# Binding the edge of an Lrp family regulator

The binder covers a strand of the target's β-sheet, the short tail that follows it and part of a neighbouring helix. This surface belongs to a DNA-binding Lrp family transcriptional regulator from Paracoccaceae, and the sequence here may be just one domain of it.

Target sequence: MNCVFIQLRCRPGRTYEVADAIYDREFASELYSTSGEYDLMLKVYIPEDEDIGRYINERILDIPHVDRSLTTLTFRAF

The starting design is an 89-residue minibinder: QNLYDRVVDELIRRLKTELGPGVSWSFVFEIEDGEPILLLQLDDVSKANTAARVAREVLRKYINKGNYQEFLRLVAAAGPKEYGYNAHQ

Co-folded model of the target and the binder:
Amino acid sequence: MNCVFIQLRCRPGRTYEVADAIYDREFASELYSTSGEYDLMLKVYIPEDEDIGRYINERILDIPHVDRSLTTLTFRAF
Amino acid sequence: QNLYDRVVDELIRRLKTELGPGVSWSFVFEIEDGEPILLLQLDDVSKANTAARVAREVLRKYINKGNYQEFLRLVAAAGPKEYGYNAHQ
Repeated sequence: MNCVFIQLRCRPGRTYEVADAIYDREFASELYSTSGEYDLMLKVYIPEDEDIGRYINERILDIPHVDRSLTTLTFRAF
Repeated sequence: QNLYDRVVDELIRRLKTELGPGVSWSFVFEIEDGEPILLLQLDDVSKANTAARVAREVLRKYINKGNYQEFLRLVAAAGPKEYGYNAHQ
């Protein structure tokens, strides 16, 4: 499993709608409201046999009101 | 140069080569729950599998049971230091 964090910047006033859409799609193991440059953070587990970019895009690109995103890959050193 | 420096240098070299000049990326080692964790950010998710393969291959090449505690100590001593490449000209 690849453990990936995705941070989303949402249109002002639309964060709850974006969060609701993410929640309904049931692909994120954790979803948080955040402050600063981004409004939401998702923790996602992606099977290692999947293309990470396609997996994420298929589940997020059609959600309206997402202005930008940042993807963070994580690896245990051992 | 120490184990941490060797790992960082190899990550930089391979990420530059294999992601190409058009992708911005950065990484940092942090300690979470007593474990050294590599965090790697990308501005182009289509390169994520290449980045993941590079990260895993470098970590596997350099870090093992025999030196894991040394690597943890070195990460702790270095602190959170970010390395990266910005594709903006």

The binder's second strand pairs with the target's through backbone hydrogen bonds, while its second helix, a loop and its third helix add side-chain contacts. All structures and effects on binding described here come from computation, not experiment. Each step starts from the best design so far, and headings name binder residues.

## Gln41 to Lys and Tyr68 to Ser

Strand residue Gln41 lies against target Leu70 and Thr72, hydrogen bonding to the latter. Tyr68, in the third helix, touches target Phe78. What do lysine and serine do here?

Predicted binding is stronger, and both changes are carried forward. Each residue keeps its packing partners, though the hydrogen bond is lost. The contacts do not explain the gain.

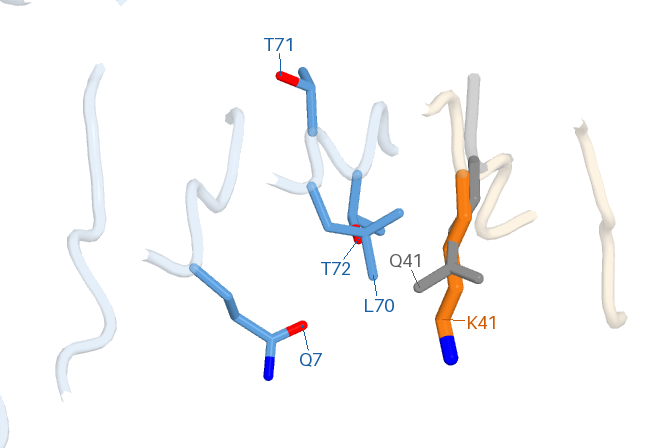
Gln41 to Lys near target Leu70 and Thr72, with the old side chain gray, the new one orange and target residues blue. Throughout, dashed lines are the polar contacts of just the one model drawn; the text follows the consensus of the predictions, so the two can differ.

## Ala55 to Phe and Asn64 to Phe

Ala55, in the second helix, touches target Phe75, and loop residue Asn64 grazes target Phe78. How do two added rings fare?

They make predicted binding much weaker and are dropped. Phe55 reaches target Phe75 and Arg76, Phe64 finds no steady partner, and binder Arg56, Ile63 and Lys65 lose packing. Added bulk may push the helix and loop away.

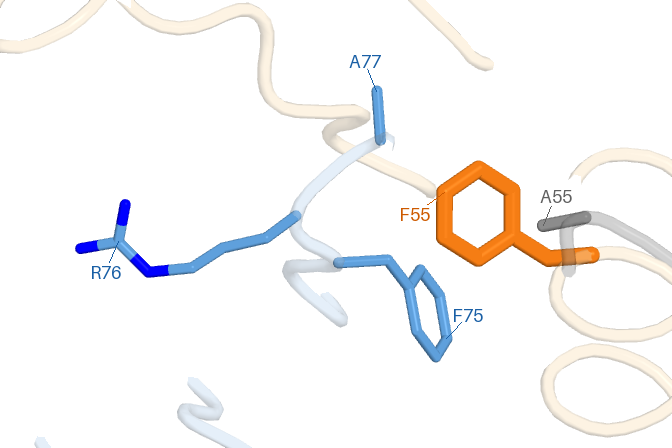
Ala55 to Phe beside target Phe75, Arg76 and Ala77.

## Val45 to Tyr and Ile63 to Phe

Val45, in the second helix, nestles among target Gly53, Ile56 and Thr71. Loop residue Ile63 meets target Ala77 and Phe78. What if both become aromatic?

Predicted binding is far weaker, so neither change stays. The binder can no longer be placed reliably on the target, perhaps because the rings need more room than these sites offer.

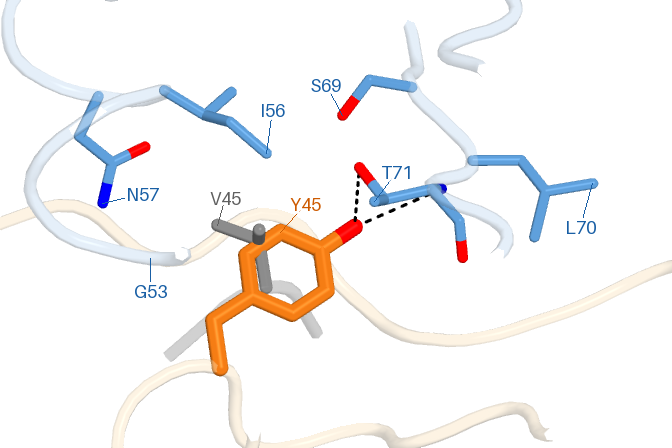
Val45 to Tyr with target Gly53, Ile56 and Thr71.

## Pro36 to Ala and Ser68 to Tyr

Strand residue Pro36 rests on target Ala77 and shares a backbone hydrogen bond with it, while Ser68 touches target Phe78. Does removing one ring and restoring another matter?

Predicted binding is about the same, and the pair is not adopted. Ala36 loses the packing but keeps the backbone bond, and Tyr68 touches target Phe78. Neither ring appears essential.

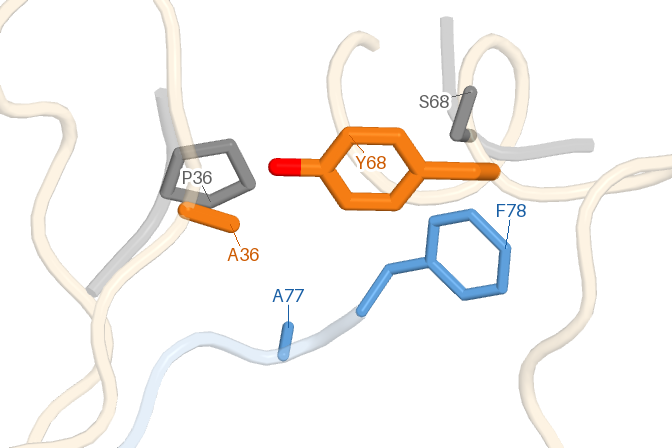
Pro36 to Ala and Ser68 to Tyr near target Ala77 and Phe78.

## Ala51 to Glu and Arg56 to Tyr

In the second helix, Ala51 brushes target Leu73, while Arg56 hydrogen bonds to target Asn2 and lies against target Phe75. What follows from a more negative helix?

Much weaker predicted binding follows, and both changes are discarded. Tyr56 has no lasting contact, Glu51 remains marginal, and binder Ile37, Leu38 and Leu40 lose packing. Losing arginine's contacts or placing a charge near nonpolar groups could each be responsible.

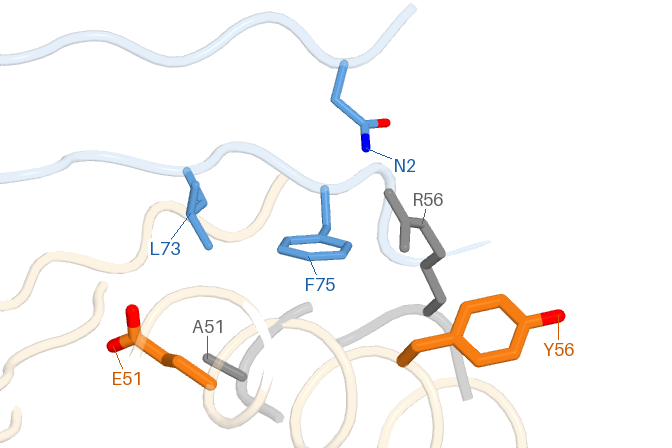
Arg56 to Tyr and Ala51 to Glu with target Asn2, Leu73 and Phe75.

## Leu40 to Ser and Ala52 to Pro

Leu40 pairs with the backbone of target Leu73 and packs against its side chain. Both Leu40 and helix residue Ala52 touch target Phe75. Can serine and proline stand in?

Predicted binding is far weaker, and the pair is set aside. No dependable arrangement of the complex emerges. Serine probably removes nonpolar packing, while proline, lacking a backbone NH, may disrupt the helix.

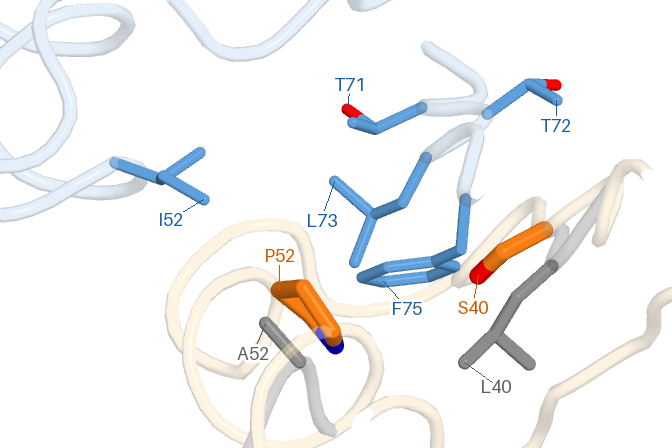
Leu40 to Ser and Ala52 to Pro near target Leu73 and Phe75, with the variant overlaid on the earlier design's pose.

## Ile37 to Trp and Leu42 to Gln

On the strand, Ile37 touches target Arg76, and Leu42 bonds through its backbone to target Thr71. What comes of a large ring at one end and an amide at the other?

The result is weaker predicted binding, so neither is kept. Trp37 spreads across target Thr74, Phe75 and Arg76, and Gln42 retains the backbone bond. However, binder Leu39, Val45 and Ala48 lose packing, which may outweigh tryptophan's wider reach.

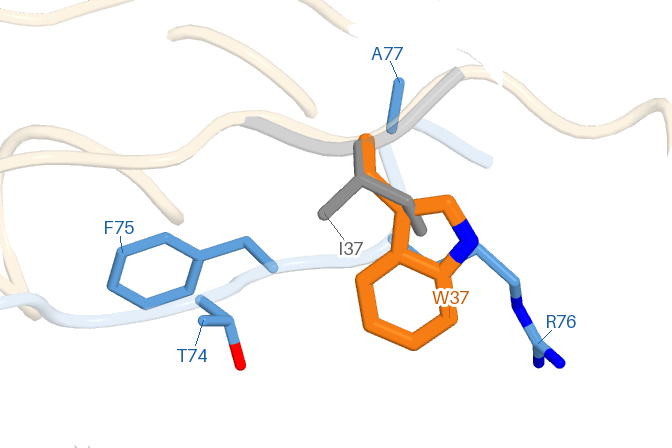
Ile37 to Trp beside target Thr74, Phe75 and Arg76.

## Asn49 to Lys and Ala52 to Leu

Helix residue Asn49 touches target Asp51 and hydrogen bonds to the backbone of target Ile52. Ala52 sits against target Phe75. How do longer side chains behave here?

Predicted binding hardly moves, and the best design so far stands. Lys49 loses the hydrogen bond but stays beside target Asp51, whose opposite charge may compensate. Leu52 still meets target Phe75, suggesting some spare room.

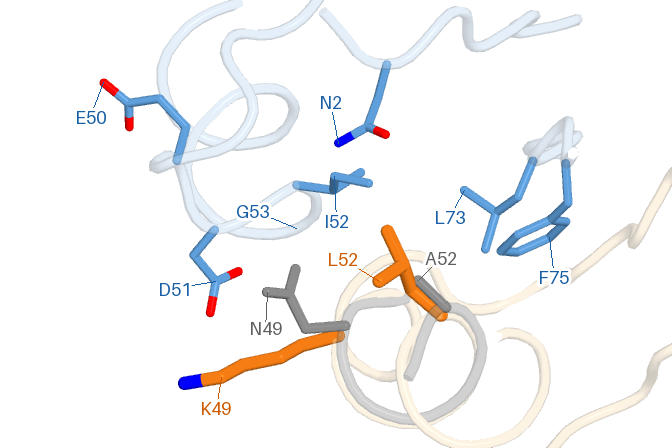
Ala52 to Leu and Asn49 to Lys with target Asp51, Ile52 and Phe75.

## Pro36 to Tyr and Ile37 to Leu

Pro36 contacts target Ala77, and Ile37 leans on target Arg76. What does reshaping this end of the strand do?

It leaves predicted binding much weaker, and is not retained. Tyr36 keeps the backbone bond and touches target Phe75, Arg76 and Ala77, but Leu37 only skims the surface. Binder Leu59 and Ile63 lose contact with the target's tail, possibly displaced by the tyrosine.

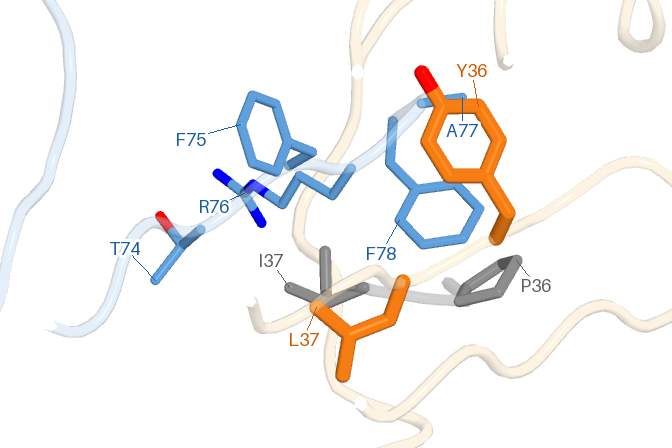
Pro36 to Tyr and Ile37 to Leu along target Thr74 to Phe78.

## Leu39 to Val and Ala48 to Arg

Strand residue Leu39 touches target Thr74, and helix residue Ala48 meets target Ile52 and Leu73. What happens when one shrinks and the other grows?

Predicted binding weakens, so both are dropped. Val39 makes only glancing contact. Arg48 reaches target Ile56 and hydrogen bonds to target Asn57 and Thr71, but binder Val45 loses target Ile56 and Thr71. The new bonds may not repay the disturbed packing.

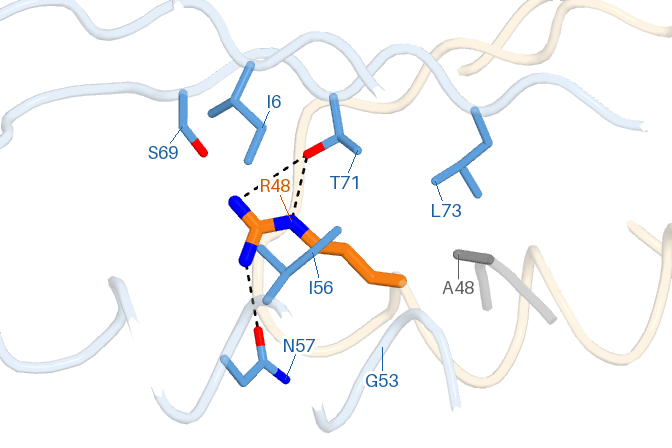
Ala48 to Arg among target Ile56, Asn57, Thr71 and Leu73.

## Lys41 to Gln and Tyr62 to His

Lys41 lies over target Leu70 and Thr72, while Tyr62, in the second helix, has no steady target partner. Do glutamine and histidine make a difference?

Predicted binding is essentially unchanged, and Lys41 and Tyr62 remain. Gln41 regains its hydrogen bond to target Thr72, and His62 stays out of contact. That bond seems to add little, perhaps because water can satisfy the same groups.

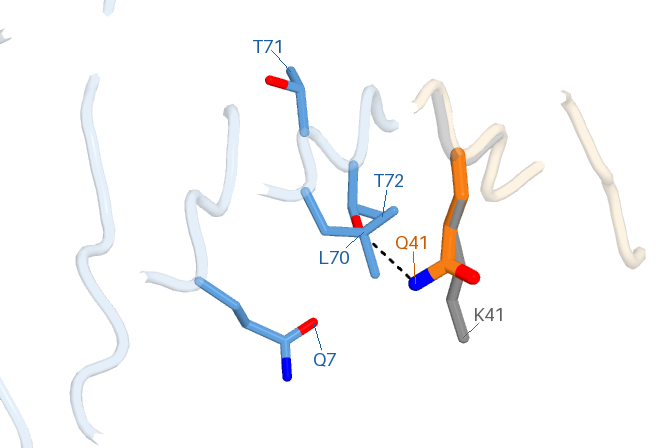
Lys41 to Gln near target Leu70 and Thr72.

## Leu42 to Ser and Val45 to Gln

Leu42 pairs with the backbone of target Thr71, and Val45 contacts target Gly53, Ile56 and Thr71. How does this corner respond to polar side chains?

Predicted binding becomes far weaker, and the changes are discarded. Ser42 keeps the backbone bond. Gln45 touches target Ile56 and hydrogen bonds to target Ser69, but loses valine's other contacts. This corner probably prefers nonpolar packing.

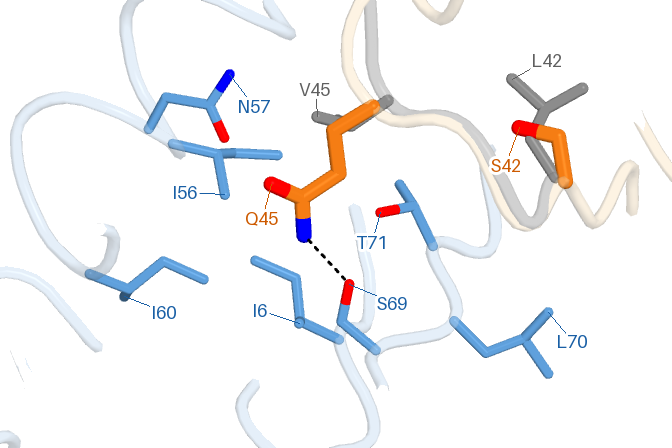
Val45 to Gln and Leu42 to Ser with target Ile56, Ser69 and Thr71.

## Leu42 to His and Ser68 to Trp

Leu42 holds target Thr71 by its backbone, and Ser68 touches target Phe78. What do rings at both positions bring?

They bring weaker predicted binding and are not kept. His42 adds packing with target Thr71 and Leu73, and Trp68 still meets target Phe78. Binder Val45 and Ala48 lose contacts, so histidine may unsettle the nearby helix.

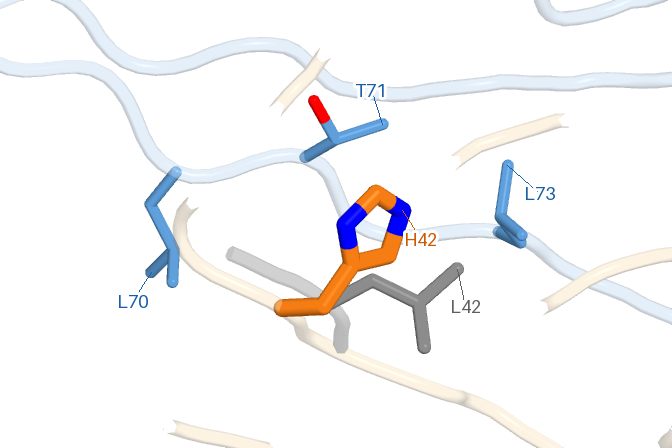
Leu42 to His beside target Leu70, Thr71 and Leu73.

## Leu59 to Asp and Lys65 to Thr

Helix residue Leu59 touches target Ala77, and loop residue Lys65 touches target Phe78. How does the target's tail take to aspartate and threonine?

Predicted binding stays about level, and the pair is not adopted. Asp59 meets target Phe78, while Thr65 loses contact. Elsewhere, binder Phe29 reaches target Phe78 and binder Glu32 forms a salt bridge with target Arg76. The tail seems able to trade one set of partners for another.

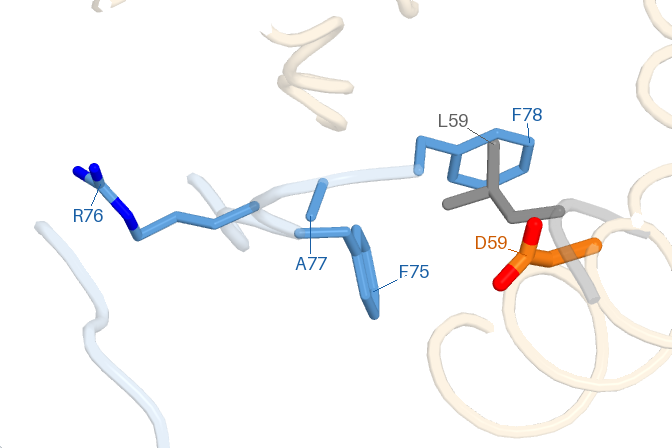
Leu59 to Asp near target Ala77 and Phe78.

## Leu38 to Phe and Leu39 to Gln

Leu38 meets target Phe75 through both backbone and side chain, and Leu39 rests on target Thr74. What is the effect of replacing both leucines?

Predicted binding is weaker, so the leucines stay. The new residues keep those contacts, but binder Leu40 and Ala52 lose target Phe75. The larger Phe38 may crowd its neighbours off that ring.

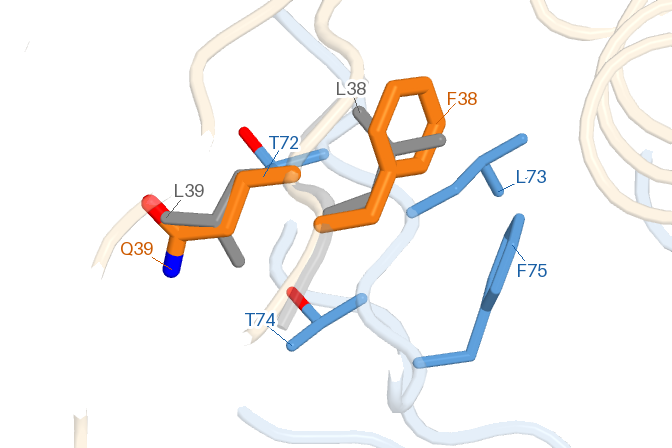
Leu38 to Phe and Leu39 to Gln along target Thr72 to Phe75.

## Pro36 to Ala and Asp43 to Glu

Pro36 packs and pairs with target Ala77, while loop residue Asp43 only just reaches target Ser69 and Leu70. What do alanine and a longer acid do together?

They make predicted binding stronger, and both are carried forward. Ala36 keeps the backbone bond, Glu43 forms a salt bridge with target Arg68, and binder Leu39 gains target Thr72. Glutamate's extra reach is a plausible cause, though neither change is tested alone.

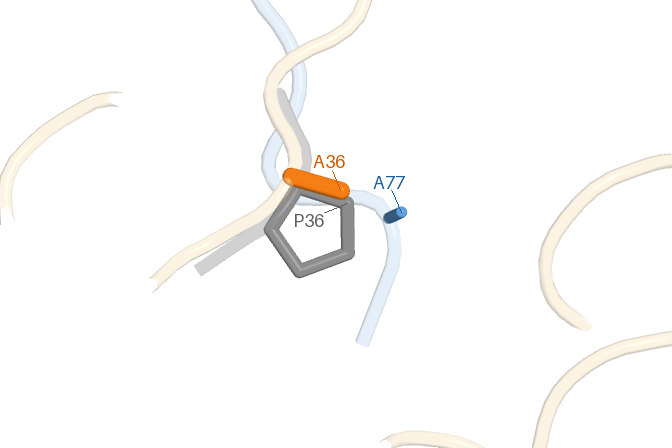
Pro36 to Ala beside target Ala77.

## Leu40 to His and Lys41 to Pro

Leu40 packs against target Leu73 and Phe75, and Lys41 against target Leu70 and Thr72. How do histidine and proline fare within the strand?

Predicted binding is much weaker, and neither stays. His40 keeps its backbone bond but loses leucine's packing, while Pro41 retains lysine's partners. Lost nonpolar contact and proline's poor fit to a strand may both contribute.

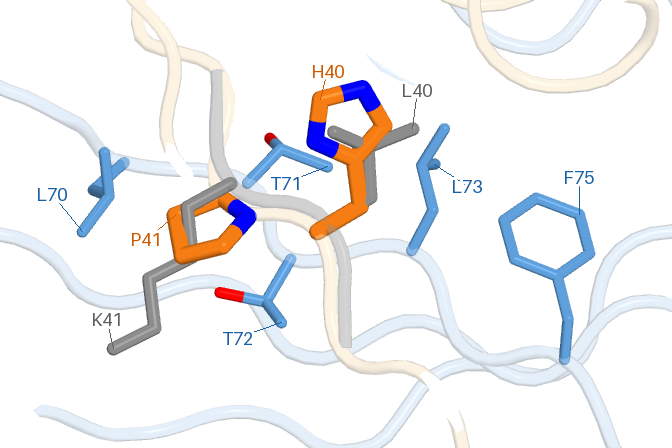
Leu40 to His and Lys41 to Pro with target Leu70, Thr72, Leu73 and Phe75.

## Leu40 to Phe and Ala48 to Leu

Leu40 spans target Leu73 and Phe75, and Ala48 now touches target Ile52. What if both grow but remain nonpolar?

Weaker predicted binding results, and the pair is dropped. Phe40 keeps target Leu73 but loses target Phe75. Leu48 adds target Thr71 and Leu73, while binder Val45 loses that threonine. Shape seems to matter here as well as hydrophobicity.

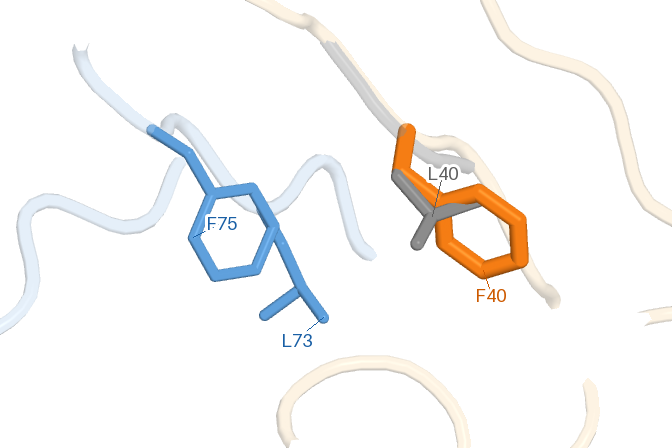
Leu40 to Phe beside target Leu73 and Phe75.

## Asn49 to Tyr and Asn64 to Val

Asn49 touches target Asp51 and bonds to the backbone of target Ile52, while Asn64 brushes target Phe78. What happens without these asparagines?

Predicted binding is far weaker, so both asparagines remain. Tyr49 lies across target Asp51, Gly53 and Arg54 without the hydrogen bond, and binder Val45 loses its packing. Lysine lost that bond without evident cost, so ring bulk is a likelier cause. Val64 still scarcely meets the target, but may suit the loop's shape poorly.

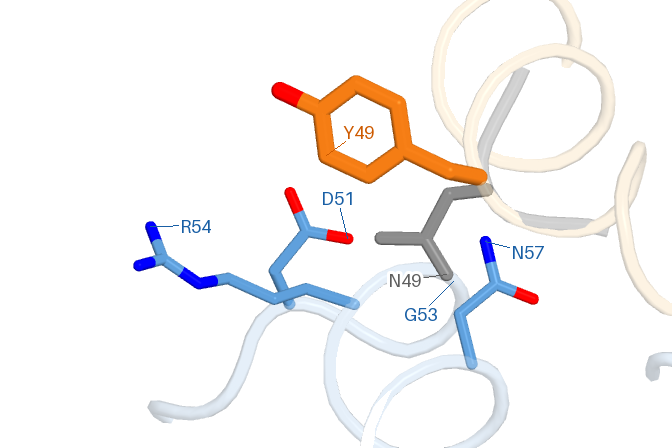
Asn49 to Tyr near target Asp51, Gly53 and Arg54, with the old binder overlaid on the new pose.

## The final design and what the target wants

The best design overall combines Pro36 to Ala, Gln41 to Lys, Asp43 to Glu and Tyr68 to Ser. Its predicted binding is much stronger than that of the starting design, and its interface is modelled with confidence.

Final sequence: QNLYDRVVDELIRRLKTELGPGVSWSFVFEIEDGEAILLLKLEDVSKANTAARVAREVLRKYINKGNSQEFLRLVAAAGPKEYGYNAHQ

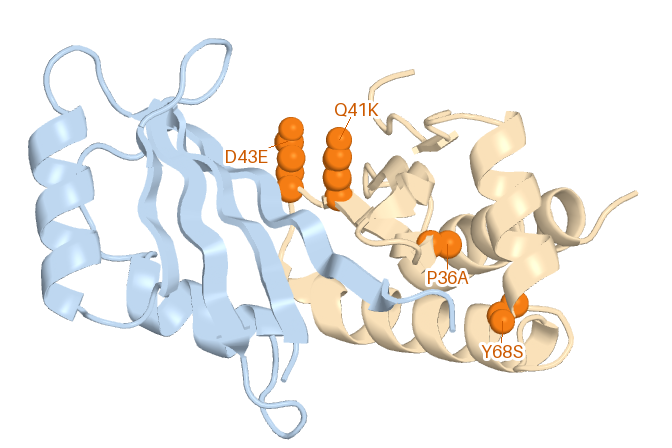
The whole final complex, with the target pale blue, the binder pale orange and side chains that differ from the start as orange spheres.

Because changes come in pairs, preferences at single positions are inferences. The predictions favor an intact strand, with binder residues 36, 38, 40 and 42 pairing with the backbone of target Ala77, Phe75, Leu73 and Thr71. Isoleucine at 37 and leucines at 38, 39, 40 and 42 suit this strand, and every step that replaces one weakens predicted binding.

On the binder's second helix, they favor compact nonpolar residues at 45, 48 and 55, along with Arg56, which reaches target Asn2 and Phe75. Just beyond the strand, they favor a design with glutamate at 43, facing target Arg68. Binder position 41 accepts lysine or glutamine, 49 asparagine or lysine, and 52 alanine or leucine. Near the target's tail, positions 59, 65 and 68 also allow some variety.

The predictions argue against proline in the middle of the strand or helix, polar replacements at binder positions 40, 42 and 45, and bulky ones at 36, 45, 48 and 55. A larger side chain often gains contacts while its neighbours lose theirs, so the favored designs let strand and helix sit against the target together.